Substitutions in a minibinder designed against the CarD subunit of caffeyl-CoA reductase

The starting design was a 72-residue minibinder of three helices, set against CarD, a subunit of the bacterial caffeyl-CoA reductase-Etf complex. All structures and binding effects were computed rather than measured, and may be mistaken.

Target sequence: MKIIVCIKQVPDTQKVKVDEKTGVLIREGIESKMNPFDLFGLETAIRIKERTAATIAVLTMGPPSAKSVLYEAFALGADEGYLMTDRRFAGADVLATSFTLSQGIRFIDENFDLIICGKQTTDGDTAQVGPAIAEYLKIPHVSWVTKLRKADQQMIAFQEDLLTDVAEARMAYPCLITVEKDIYQPRLPSYRLKKKTAKQEIRMITLDDLQEKDPNRYGLAGSPTQVERIFEPTGNHHVERIAYDDLTNAHKLYEQLVALKYVEGK

Starting binder sequence: SRKMLMALAEIFRESRKALNEQEDGLLLDEEVLSIIYNVIRRVFKKYGFNGFSEEQIKKIAKLVRDLLGVYN

In silico complex, binder last:
Amino acid sequence: MKIIVCIKQVPDTQKVKVDEKTGVLIREGIESKMNPFDLFGLETAIRIKERTAATIAVLTMGPPSAKSVLYEAFALGADEGYLMTDRRFAGADVLATSFTLSQGIRFIDENFDLIICGKQTTDGDTAQVGPAIAEYLKIPHVSWVTKLRKADQQMIAFQEDLLTDVAEARMAYPCLITVEKDIYQPRLPSYRLKKKTAKQEIRMITLDDLQEKDPNRYGLAGSPTQVERIFEPTGNHHVERIAYDDLTNAHKLYEQLVALKYVEGK
Amino acid sequence: SRKMLMALAEIFRESRKALNEQEDGLLLDEEVLSIIYNVIRRVFKKYGFNGFSEEQIKKIAKLVRDLLGVYN
């Protein structure tokens, strides 16, 4: 089983200094961290890996310094790290970013099972990246997954938030989910894993590695061309909604118990 | 009987509630079956259905799991 977790480096806005001579705020060497919403996605992947023989690949796009969030992911339990870094990726809007990530996912494994994304980012509030990746890959997706029910080699079952209701659903692989902030409590990094993985190789991905070679599909150059809208998915035929009624299920069970001769059939 | 149907409907409701209360919703099959088994025992005791063996209650737990739809 192959799980791909999309993660983003975001600015750590908590480090600001004041120049004592001028009184001006100094943003010297803004430190960066993993997007906190992506920690819920990574924890979800790790929980699936703990119950299955899954491999977790983490994917990020950014400058060379973004490799630091991949080492953070290794310290949490991720197995492989991929950095998409190319000047031609710079300045992308949401759709160009999602297209680029979809190309990176195909580079990692054409036969992936599950993609997990955080619901948004702290620096851009771009809740559309996960769904747009799924549309570019032509796979089913569900956003705002609140609880897992089952994950095996063929399918994932979960509870989703439909704003007015909570529903049970399942999808066959390959598929994508985005997860809510309260799906799990993220674990702390492992000191042993941090030490073990300190020099772990990260796969660097440039535009030249990708199936789509046209630089006009990427970065700032690709952002106006995203007017070619991805057609809406053909609906939810790939997402099975689990309908239940306790009284209907009780009648079905009663009939089964009669057939087993556990109860009388009147 | 209507009393048995009421007990079975309560088993489904209480099983869903007990499964939802787990901190990690991603349960092993044995954990799911154990939770449902304990619900069935509790509800059958409440309704006075005391004539089921442990093996029969285990089999009923598997049927409840299958009818819930998301666990197998």

Binder helix 1 laid M4, L5, L8 and F12 along the target helix bearing A250, L253, Y254 and L257, and binder R16 formed a salt bridge with target D246. From helix 3, binder I60, L63 and L67 covered an adjoining surface between target K252 and Y262. In the loop after helix 1, binder D24 paired with target R47 and R51, while binder L26 nestled among target I48, R51, L148, K150 and A151. The binder's tail rested on target R149. Each variant was compared with the parent sequence, meaning the best design up to that point, and all substitutions were in the binder.

With L5→W and Y71→N, predicted affinity fell sharply. Binder L5 had packed against target H251 and Y254, whereas the tryptophan lay against target L247, and binder S1 lost its hydrogen bond to target Y254. In the tail, the asparagine gave up the tyrosine's contact with target R149. Either loss could have been responsible.

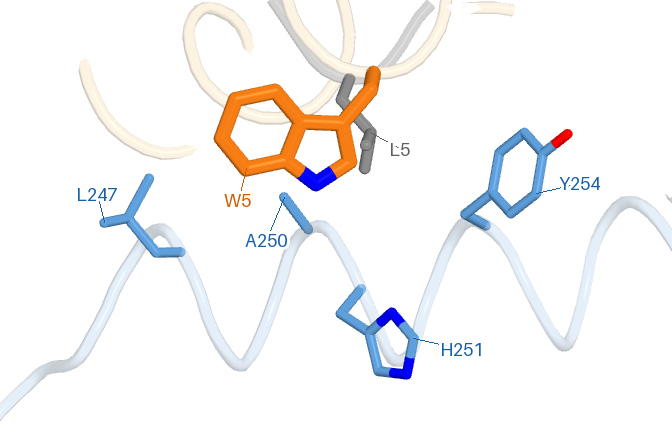
L5→W with target L247, A250, H251 and Y254, showing the old side chain in gray, the new one in orange and target residues in blue. Throughout, dashed lines are the polar contacts of just the one model drawn; some don't hold up in repeat predictions, and the text doesn't count them.

The pair R13→K and G69→K left predicted affinity essentially unchanged. Either basic residue at binder position 13 only grazed target D246. Binder K69 packed on target I242 and made a backbone hydrogen bond to target R170, residues the glycine had merely brushed, but to no net benefit.

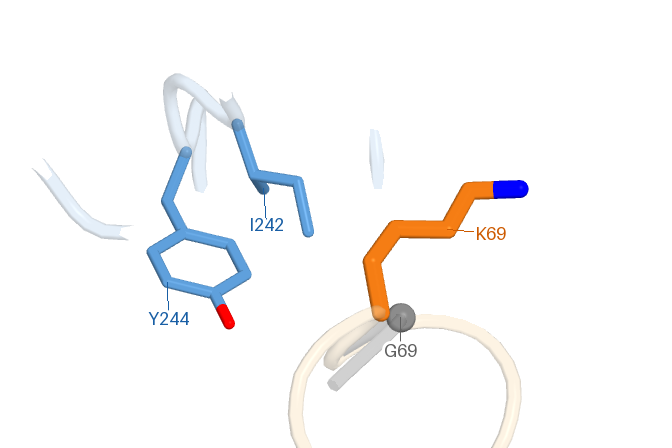
G69→K with target I242 and Y244.

N20→D was predicted to be tolerated, with no clear gain. The asparagine had hydrogen-bonded to target R149 and, through a backbone bond, to target K147. The aspartate kept the backbone bond and formed salt bridges with both. Exposed charges must shed water to pair, which may have cancelled the advantage.

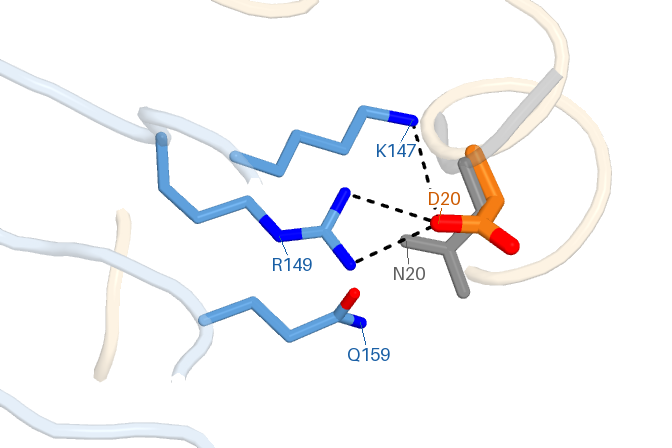
N20→D with target K147, R149 and Q159.

I60→E also made little difference to predicted binding. The isoleucine had packed on target L257 and Y262, and the glutamate retained only L257. This position probably lay near enough to the rim for a carboxylate to reach solvent.

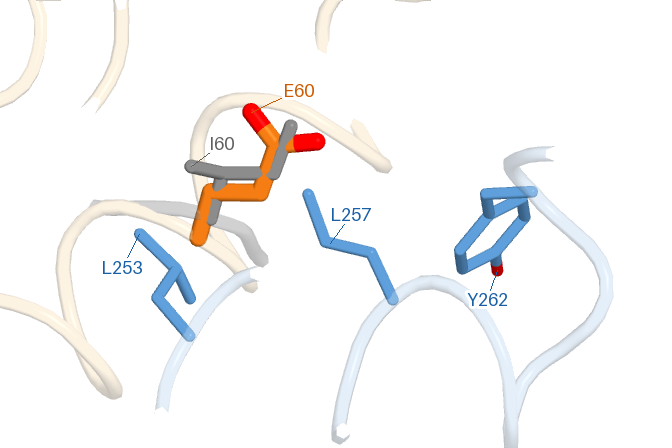
I60→E with target L253, L257 and Y262.

A variant carrying L28→V and G69→R was predicted to bind about as well as the parent sequence. The valine packed on target R51, which the leucine had scarcely reached. The arginine lay on target I242, formed a salt bridge with target E240 and made a backbone hydrogen bond to target R170. It also brought its positive charge close to R170, a possible offset.

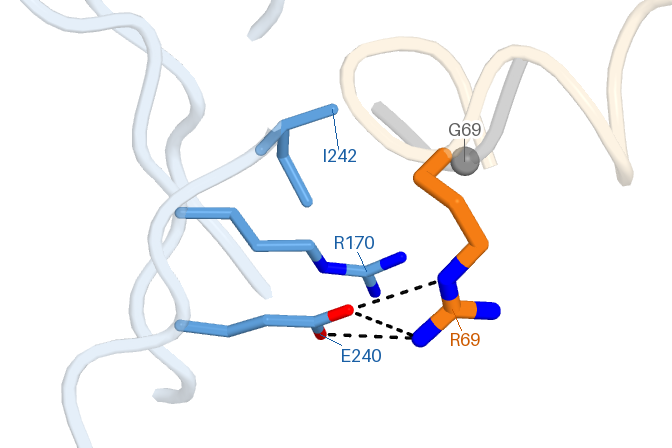
G69→R with target R170, E240 and I242.

L27→E was predicted to diminish binding. The leucine had only skimmed target R51 and R149, and the glutamate found no stable partner despite those nearby positive charges. Hydrogen bonds from binder D24 to target Y184 and from binder L26 to target R51 disappeared, suggesting that L27 helped to position the loop.

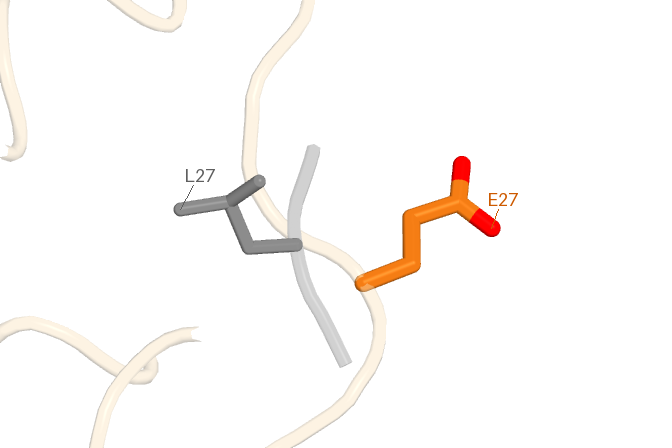
L27→E, with the old binder overlaid on the new pose and no target residue near enough to draw.

Combining G69→K with V70→P left the modelled interface no better or worse. Binder K69 paired with target E240 but sat against the like-charged target R170. The proline kept the valine's contacts with target R149 and I242 and exchanged target E168 for Y244, while binder Y71 came away from target R149.

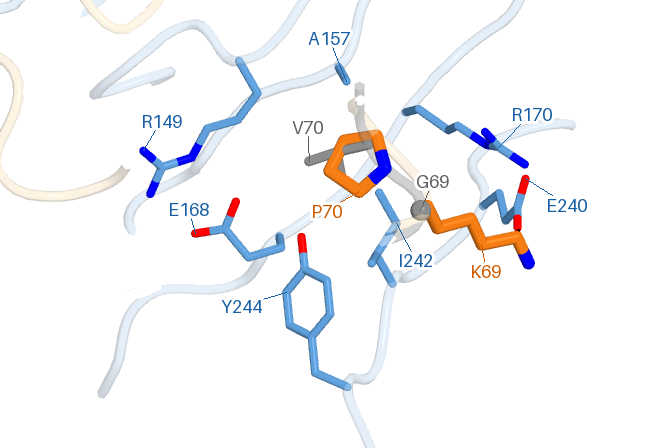
V70→P and G69→K with target R149, A157, E168, R170, E240, I242 and Y244.

R13→K together with E54→K was predicted to be neutral. Binder position 13 again stayed at the fringe of target D246, and position 54 had no lasting target contact with either charge.

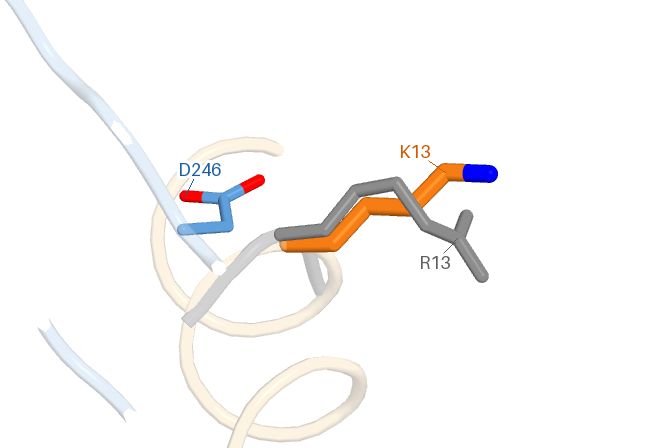
R13→K with target D246.

For V70→A, predicted affinity held steady. The alanine still touched target R149 but lost the valine's packing on target E168 and I242. A new backbone hydrogen bond to target Y244, and packing of binder L68 on that tyrosine, may have compensated.

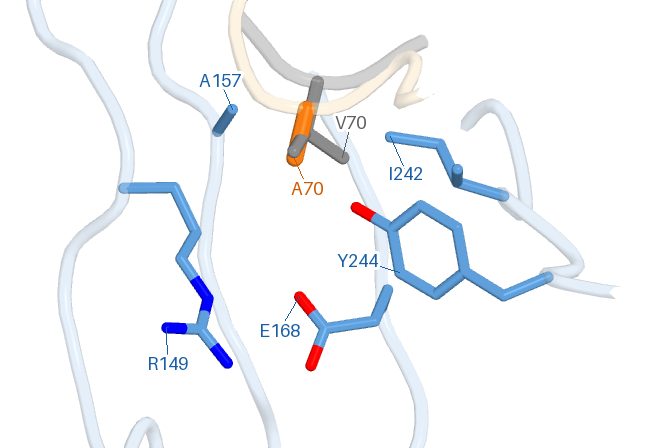
V70→A with target R149, A157, E168, I242 and Y244.

A9→S with L26→Q was predicted to be severely damaging. The serine, like the alanine, made only glancing contact around target D246 and A250. The glutamine kept none of the leucine's packing or backbone hydrogen bonds at the site around target I48, R51 and L148, and binder D24 lost its salt bridge to target R47. Removal of a hydrophobic anchor was the likelier cause, although it was not tested alone.

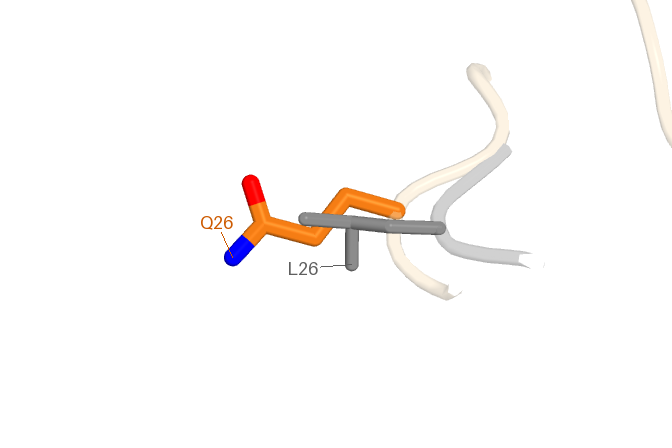
L26→Q, with the old binder superimposed on the new pose and no target residue within drawing range.

Pairing I60→M with V70→A produced no appreciable shift in predicted binding. Methionine reproduced the isoleucine's packing on target L257 and Y262, and the alanine again kept target R149 while losing E168 and I242.

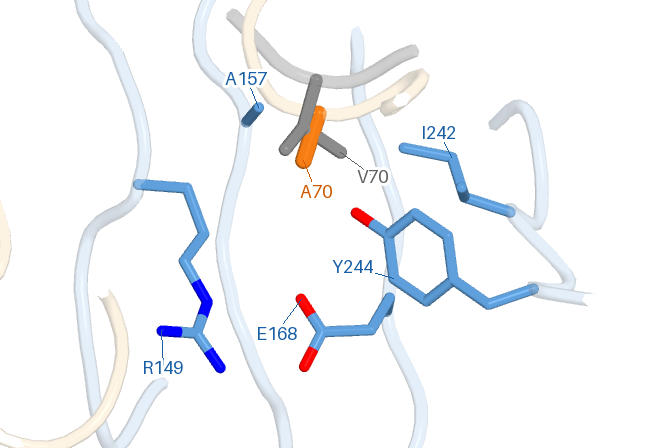
V70→A with target R149, A157, E168, I242 and Y244.

A9→K was predicted to be tolerated but not advantageous. The longer side chain packed on target D246, which the alanine had hardly touched, yet formed no salt bridge with it.

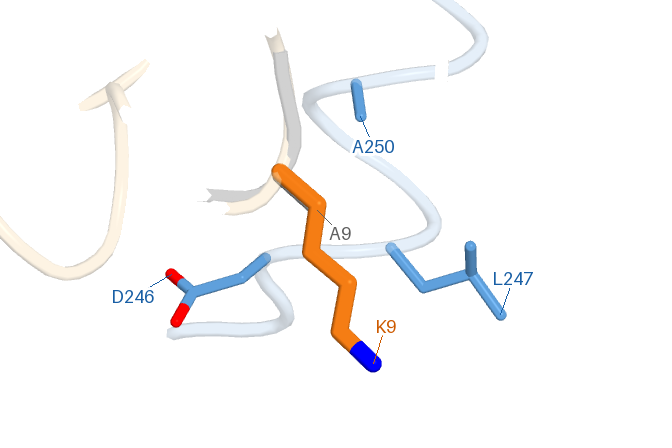
A9→K with target D246, L247 and A250.

The modelled interface deteriorated with L27→V and K59→N. The valine lost the leucine's light contact with target R51. The asparagine hydrogen-bonded to target Y262 but no longer covered target L260 as the lysine had. As with L27→E, the bond between binder D24 and target Y184 broke, which again implicated position 27 without excluding an effect of position 59.

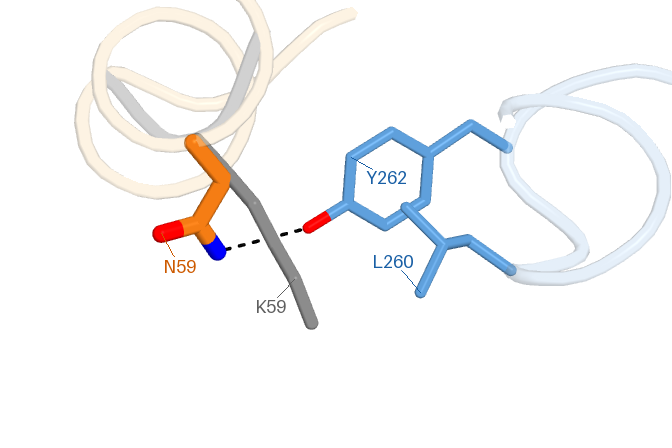
K59→N with target L260 and Y262.

L28→P was predicted to boost binding, and this variant became the parent sequence. The leucine had grazed target R51, and the proline had no steady target contact. Binder Q22 gained a backbone hydrogen bond to target K147 and binder L26 packed on target R47, while the bonds from binder L26 to target L148 and from binder E31 to target R51 were lost. The same gains had appeared in a neutral variant, so the contacts did not explain the result. Proline restricts the backbone and may have steadied the loop in a way that valine had not.

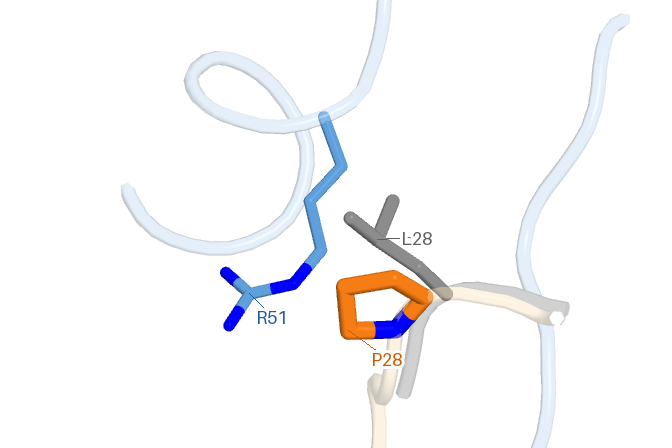
L28→P with target R51.

When A9→Y and V70→L were added, predicted affinity rose, and both were carried into the parent sequence. The tyrosine extended the contact face of helix 1 onto target D246 and L247. The leucine packed on target R149 and E168, whereas the valine in the preceding parent had touched target R149, A157 and I242. Binder M4 also reached target V263, and binder L67 made a backbone hydrogen bond to target N249. Broader nonpolar coverage plausibly helped, but neither substitution could be credited alone.

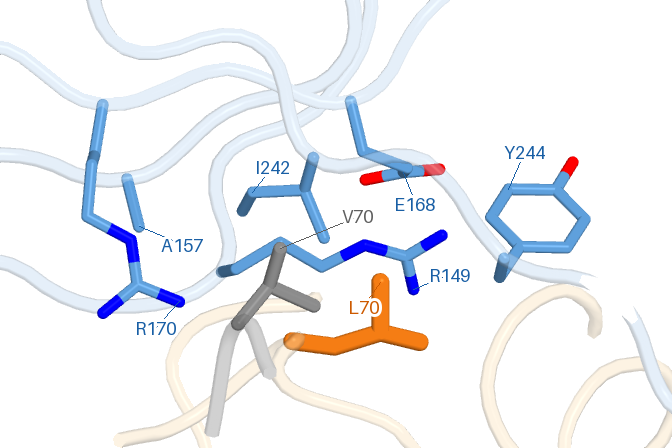
V70→L with target R149, A157, E168, R170, I242 and Y244.

The variant with S1→T and L68→V was predicted to bind far worse. The threonine lost the serine's backbone hydrogen bond to target Y254. The valine packed on target Y244, where the leucine had brushed target I242 and N249. Binder L5 shifted from target A250 to Y254, and binder E23 lost the salt bridge to target R47 that it had in the parent, suggesting a wider disturbance.

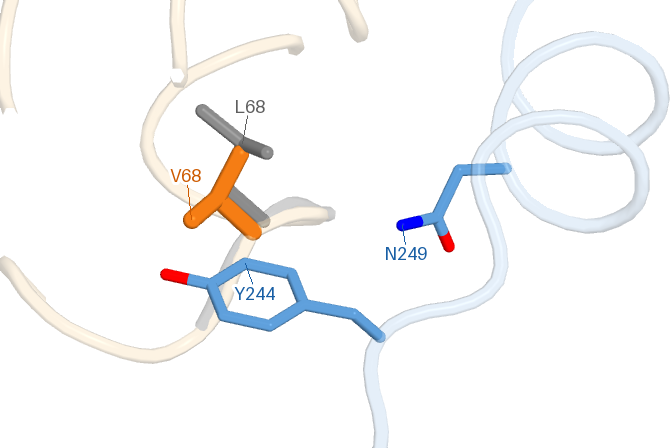
L68→V with target Y244 and N249.

S1→E with Q22→E likewise caused a large fall in predicted affinity. Both positions kept their backbone hydrogen bonds, to target Y254 and K147 respectively, so their own contacts did not account for it. Binder L5 again left target A250, and binder E23 again parted from target R47. Both variants that replaced S1 thus fared poorly, though each carried a second substitution.

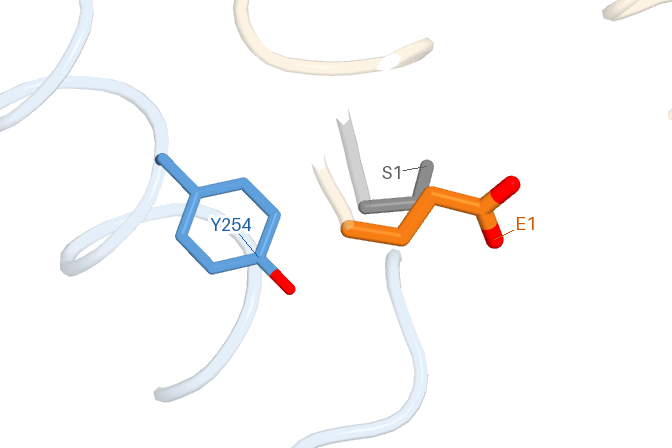
S1→E with target Y254.

The best design overall carried A9→Y, L28→P and V70→L. It was predicted to bind far better than the starting design, with a confidently modelled interface.

Final binder sequence: SRKMLMALYEIFRESRKALNEQEDGLLPDEEVLSIIYNVIRRVFKKYGFNGFSEEQIKKIAKLVRDLLGLYN

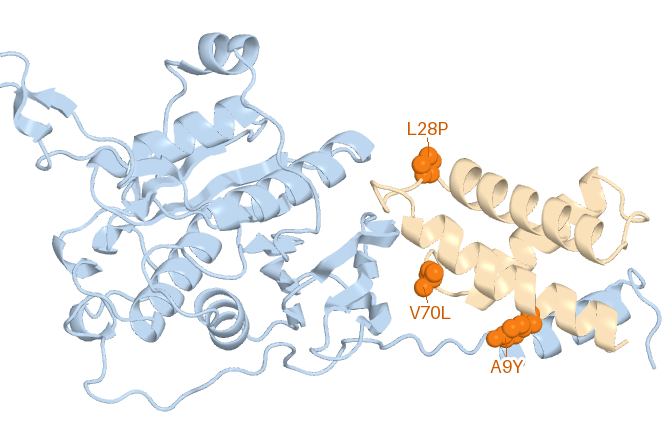
The final complex, with the target in pale blue, the binder in pale orange and the side chains that differ from the start as orange spheres.

The predictions favored a binder that covered the target helix around A250, L253, Y254 and L257 with hydrophobic side chains, here M4, L5, L8, F12, L63 and L67, flanked by R16 against target D246. Of these, only L5 was varied, so support for the rest came from contacts alone. At the second site, they favored leucine at binder position 26, acidic E23 and D24 facing target R47 and R51, leucine at 27 and proline at 28. Tyrosine at 9 and leucine at 70 were favored as a pair.

Binder positions 13, 20, 54, 60 and 69 accepted the substitutions tried, and the salt bridges added at 20 and 69 brought no predicted gain. The predictions argued most directly against glutamate at position 27. On the evidence of paired substitutions, they also disfavored a polar residue at 26, tryptophan at 5 combined with loss of Y71, and replacement of S1.